# Mutations in a minibinder against a Methylophaga methyl-accepting chemotaxis protein

The target was a methyl-accepting chemotaxis protein from Methylophaga.

Target sequence: MNAISEMSSSSLQQQTDALARAMDDLNPMLKKMRLLASNAVSAAARAGSEGDAFRVLTQGIQELGLEIKHEIDRSRDLLRELADSPTDAEKKQLLFQLQSALEELPVAVAKGDYLTIYCSVEAAHAESHATRFNSVAQMLKSLIADLRNEISKQKELISNMFDDV

Starting binder: MKKYSERKKKKARDFIKELEEMMHEEDVEVVKAIVKILKKEDKEMFQLVAEILKEKAKYDPEAKKIYEIFKKELEE

Predicted starting complex, target first:
């Protein structure tokens, strides 16, 4: 390996570290999703005729959390593999896989947007539980906005990493 | 002709208001994705919203844009 290859690997290491830090920012979102799902379970148990709406929300939020966790775990494994890869060809293939993994997150965003609308509609037609539905809708809307920003940040980082391979 | 409760019709109209708001604030691709999920998760609400949008589209250009999204999903 000559000096040019070593300089490229050093720049790639900086971007790899930045992407790893960006992935760490998803952990608080997973924690918030678990808390939100737990709140929805408790609300469903107390809600009588409105319990079915909270069960739909619970299932949806749990599925979102699992999808995001799966993509974090997959992405971390790919990033570790990238750091250990010896050739530019292997690095490029791993970057394509990492980019592909990132494309699963827009599906979670769309499902989150649907659940936010579902919750807002239920809140507008709830009597004694409107405050609970509105609280869930606001928390979910905030989480989805954060996730959307994170996807944009990670897309840019991966794009820059392609330039260094 | 399907009959829907008045409560369900009101929910469908509120769902449409939310979609209209998203059309102003977000990319049309976000609305397309939500419509696909609605079709998968609640086919009855999907059909009712499509029926209401079809009528509204006769005089409301924004409703027409959203109805075209639903119409494409009905064809699939």
């Amino acid at each position: 390996m000559n000096a040019i290859s070593e300089m490229s690997s050093s720049s790639l290491q900086q971007q790899t570290d930045a992407l790893a830090r960006a992935m760490d920012d998803l952990n608080p979102m997973l924690k918030k999703m678990r808390l939100l799902a737990s709140n929805a379970v408790s609300a469903a148990a107390r809600a009588g005729s409105e319990g079915d709406a909270f069960r739909v929300l619970t299932q949806g939020i749990q599925e979102l959390g699992l999808e995001i966790k799966h993509e974090i775990d997959r992405s971390r494994d790919l990033l570790r593999e990238l750091a250990d890869s010896p050739t530019d060809a292997e690095k490029k293939q791993l970057l394509f896989q990492l980019q592909s993994a990132l494309e699963e997150l827009p599906v979670a965003v769309a499902k989150g947007d649907y659940l936010t609308i579902y919750c807002s509609v239920e809140a507008a037609h709830a009597e004694s539980h409107a405050t609970r539905f509105n609280s869930v809708a606001q928390m979910l809307k905030s989480l989805i906005a954060d996730l959307r920003n994170e996807i944009s940040k990670q897309k840019e980082l991966i794009s820059n990493m392609f330039d260094d391979v | 002709m399907k009959k829907y409760s008045e409560r369900k019709k009101k929910k469908a109209r509120d769902f449409i208001k939310e979609l209209e708001e998203m059309m102003h604030e977000e990319d049309v691709e976000v609305v397309k994705a939500i419509v696909k999920i609605l079709k998968k998760e609640d086919k009855e609400m999907f059909q009712l919203v499509a029926e209401i949008l079809k009528e509204k589209a006769k005089y409301d250009p924004e409703a027409k844009k959203i109805y075209e999204i639903f119409k494409k999903e009905l064809e699939e």

All structures and binding changes were computed predictions, not laboratory measurements.

## K11->F + I34->V

Variant K11->F + I34->V showed a predicted loss in affinity relative to the starting design, which remained the baseline. In binder helix 1, K11 had lain against target V121 and H125 and formed a salt bridge with E122. Phenylalanine reached target Y118 but could not pair charges. In helix 2, the shorter V34 lost target I117. Either change could have contributed.

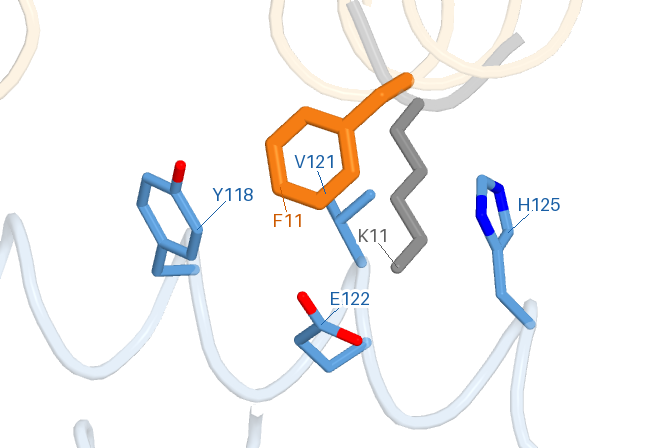
K11->F beside target Y118, V121, E122 and H125, with the old side chain gray, the new one orange and target residues blue. In every panel, a dashed line is a polar contact in that particular model; the discussion ignores those that don't recur across predictions.

## K11->F + V30->A

Introducing K11->F + V30->A gave much looser predicted binding. Position 30, in helix 2, only grazed the target with either side chain. The salt bridge from position 11 disappeared again, and although binder R7 paired with target E122 instead, it gave up its hydrogen bond to the H125 backbone.

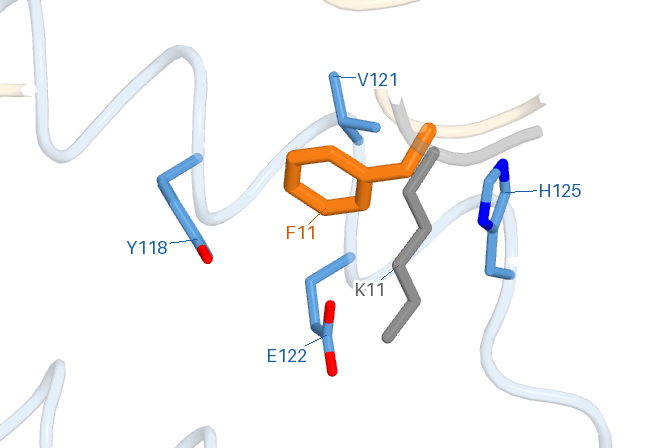
K11->F with target Y118, V121, E122 and H125.

## K11->F + I37->V

The K11->F + I37->V variant was predicted to perform worse than the baseline. V37, in helix 2, retained the contacts with target A110, K111 and Y114. All three F11 variants lost both the lysine's salt bridge and the contact between binder F15 and target V121, suggesting a shared cost, although K11->F was never tested alone.

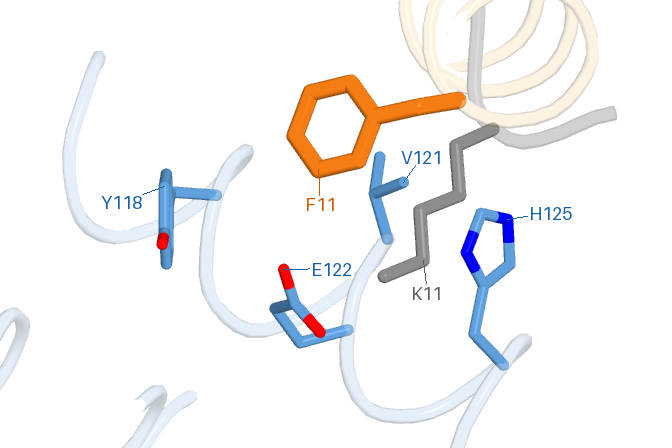
K11->F near target Y118, V121, E122 and H125.

## V30->Y + I34->K

With V30->Y + I34->K in place, modelled binding was far weaker than for the baseline, and the binder could not be placed reliably. I34 had rested against target D113, Y114 and I117. A charge in that largely nonpolar contact, or a bulky ring one turn away, may have disrupted the fit.

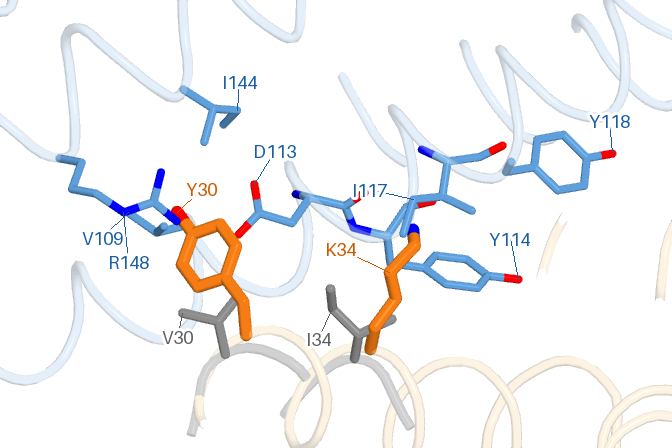
V30->Y + I34->K laid onto the baseline pose, with target residues including D113, Y114, I117 and R148.

## E21->K + M22->L

According to the prediction, E21->K + M22->L probably raised affinity, and it became the baseline. Position 21, in helix 1, made no lasting target contact before or after. L22 kept the methionine's contact with target I117 but not D113. Elsewhere, target Y118 gained packing from binder F15 and a hydrogen bond from binder D42. The less flexible leucine may have seated the helix better, but the two mutations were not separated.

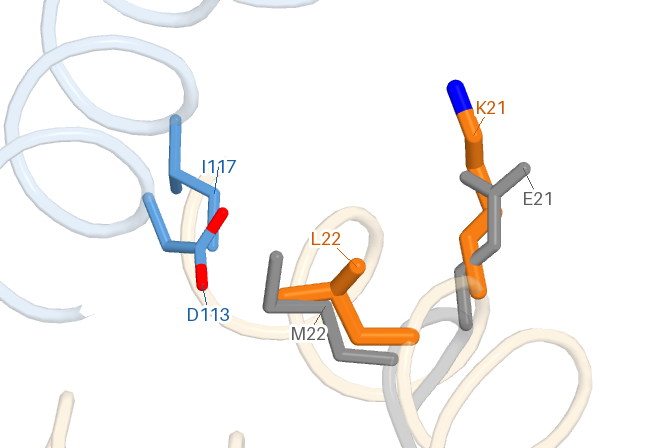
E21->K + M22->L with target D113 and I117.

## F15->L + E18->T

Variant F15->L + E18->T showed a large computed loss in affinity. From helix 1, F15 had spanned target Y114, I117, Y118 and V121, whereas leucine reached only V121. T18 still met target I117, so removal of the broad aromatic ring was the likelier cause.

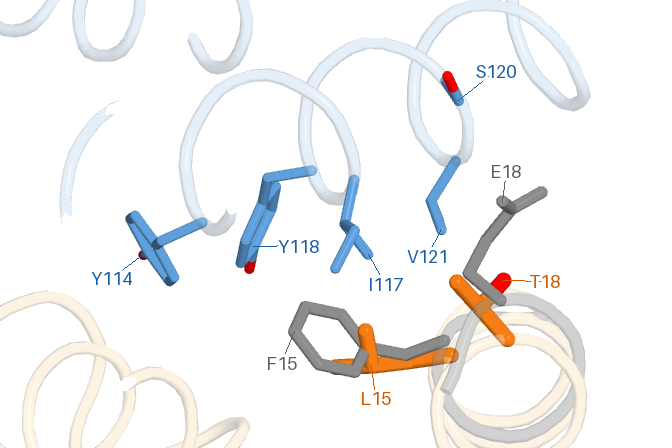
F15->L + E18->T with target Y114, I117, Y118, S120 and V121.

## K11->Y + F15->H

Introducing K11->Y + F15->H loosened predicted binding greatly and left no dependable bound arrangement. Tyrosine lacked the charge that had paired with target E122, and the smaller, more polar histidine presumably suited the hydrophobic patch under binder F15 poorly.

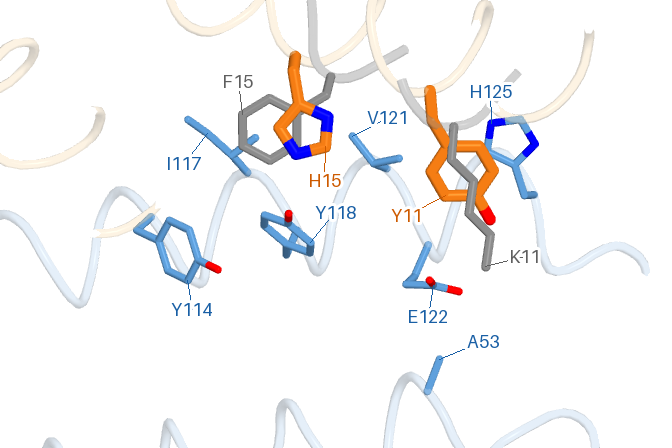
K11->Y + F15->H with target residues including Y114, I117, Y118, V121 and E122.

## K11->N + E41->I

With K11->N + E41->I, binding was expected to be far weaker than for the baseline, and the binder's position was uncertain. Short, neutral asparagine could not replace the salt bridge to target E122. E41, in helix 2, had lain against target Y114, so its replacement may also have mattered.

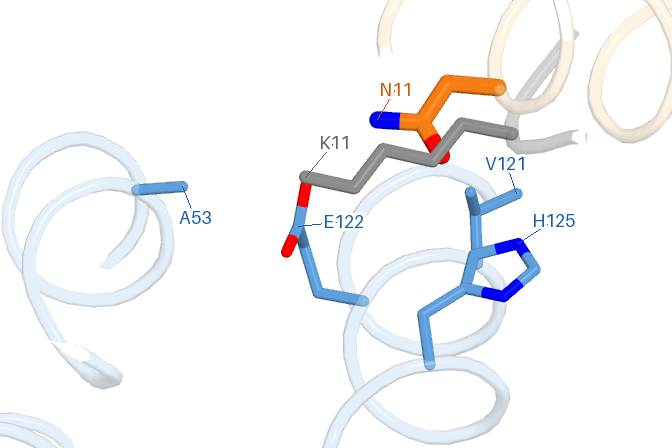
K11->N with target A53, V121, E122 and H125.

## F15->T + D42->S

The prediction indicated that F15->T + D42->S probably lowered affinity sharply. Threonine only skimmed target I117 and V121, while S42, in a binder loop, lost the hydrogen bond to target Y118. Both positions thus let go of that tyrosine, and a new salt bridge between binder E26 and target R148 evidently did not compensate.

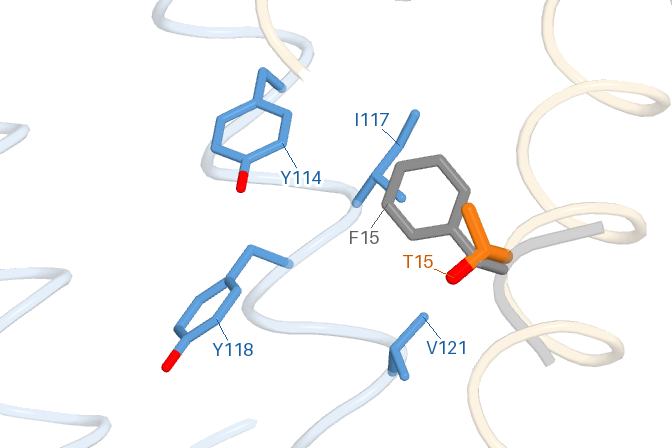
F15->T with target Y114, I117, Y118 and V121.

## K10->N + M45->V

Variant K10->N + M45->V registered a predicted loss in affinity. In helix 1, N10 scarcely reached target H125, on which lysine had rested. In helix 3, V45 lost the methionine's contact with target Y118. Binder F15 and D42 also disengaged from Y118, suggesting that the long methionine helped organize this cluster.

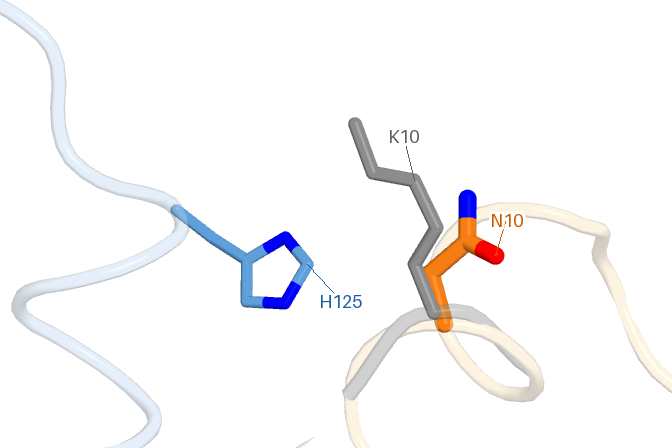
K10->N with target H125.

## V30->A + I34->V

Introducing V30->A + I34->V gave tighter predicted binding, and both mutations joined K21 and L22 in the baseline. A30 drew back from target D113, and V34 kept D113 and Y114 but lost I117. Meanwhile, binder E18, L22 and E26 gained packing against target S120, D113 and R148, respectively. Smaller side chains on helix 2 may have let helix 1 settle closer. Each mutation had earlier fared poorly alongside F11, which pointed toward F11 as the liability, although the baseline had also changed.

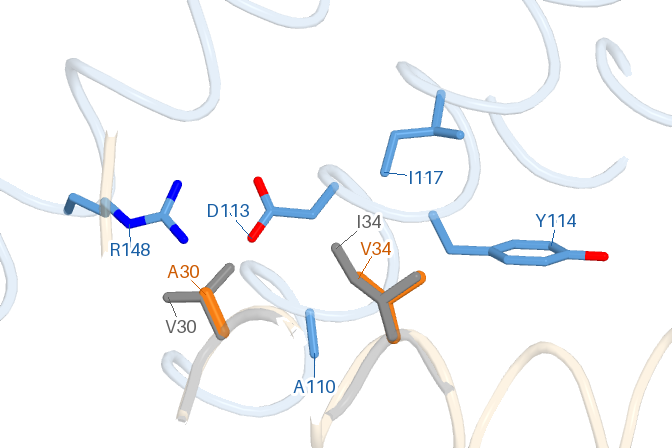
V30->A + I34->V with target A110, D113, Y114, I117 and R148.

## I37->V + D42->E

The I37->V + D42->E variant performed on par with the baseline in the prediction and was not carried forward. V37 lost target K111 but held A110 and Y114. E42 lay against target Y118 without the aspartate's hydrogen bond, suggesting that this bond was dispensable.

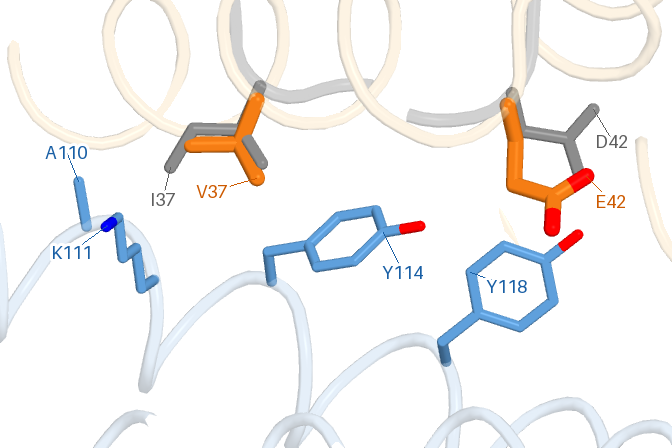
I37->V + D42->E with target A110, K111, Y114 and Y118.

## F15->L + L19->Q

With F15->L + L19->Q in place, computed binding was far weaker than for the baseline, and no reliable complex emerged. L19, in helix 1, had only brushed target I117, though a polar replacement might have disturbed the binder's own packing. The result again fitted a need for phenylalanine at position 15.

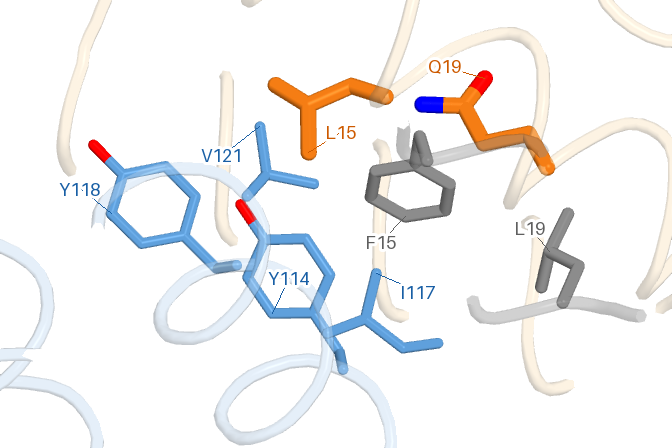
F15->L + L19->Q with target Y114, I117, Y118 and V121.

## E26->V + A33->G

As modelled, E26->V + A33->G probably left affinity unchanged, and the baseline was retained. V26, in helix 1, still touched target R148 but lost the salt bridge. Position 33, in helix 2, stayed marginal to target A110. Either the bridge contributed little, or new packing of binder V34 on target I117 and binder D42 on target Y118 offset its loss.

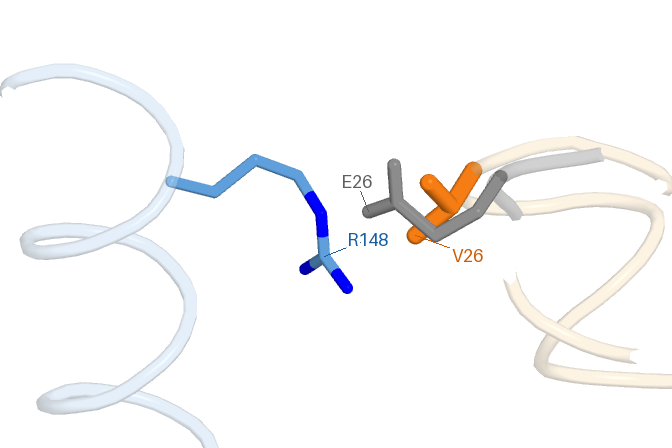
E26->V with target R148.

## L22->Y + I37->M

Variant L22->Y + I37->M showed a predicted loss in affinity. Y22 added a hydrogen bond to target D113, but binder E26 lost its packing and salt bridge with target R148, and M37 lost target A110. The larger ring may have shifted helix 1, although its effect was not isolated.

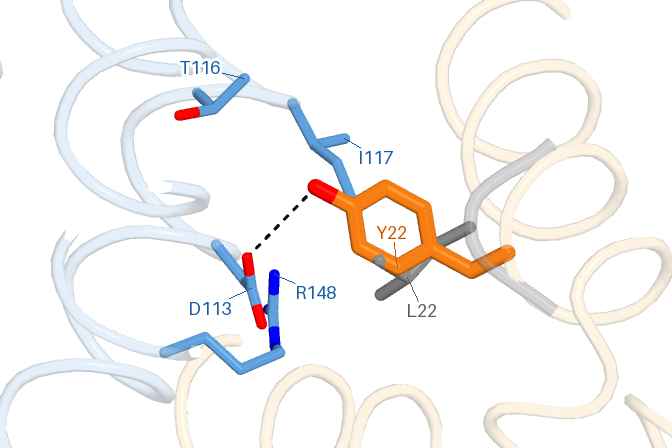
L22->Y with target D113, T116, I117 and R148.

## E21->K + M22->L + V30->A + I34->V

The best design carried these four mutations. It had a confidently modelled interface and was predicted to bind far better than the starting design.

Final binder: MKKYSERKKKKARDFIKELEKLMHEEDVEAVKAVVKILKKEDKEMFQLVAEILKEKAKYDPEAKKIYEIFKKELEE

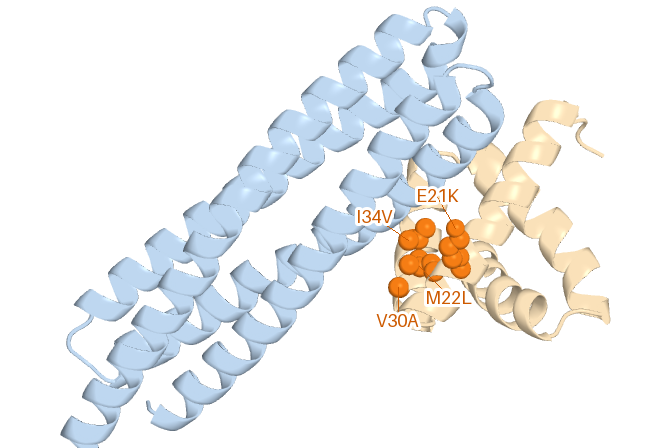
The final complex, with the target pale blue, the binder pale orange and the mutated side chains as orange spheres.

The predictions favored a binder that covered the helical target patch of Y114, I117, Y118 and V121, with phenylalanine at binder position 15. Every variant carrying leucine, histidine or threonine there fared far worse, though always alongside a second mutation. They also favored lysine at position 11, which offered both a long packing surface and a charge for target E122. Around these, binder V34, I37, L38 and E41 met target Y114, D42 and M45 met Y118, and D14 hydrogen-bonded to H125.

Near target D113 and I117, the preference was for compact nonpolar binder residues: L22 (introduced with K21), A30 and V34. Variants with tyrosine at 22 or 30, lysine at 34, an uncharged residue at 11, or shorter side chains at 10 and 45 were disfavored. The tested changes at 26 and 33, and conservative ones at 37 and 42, were tolerated without predicted gain.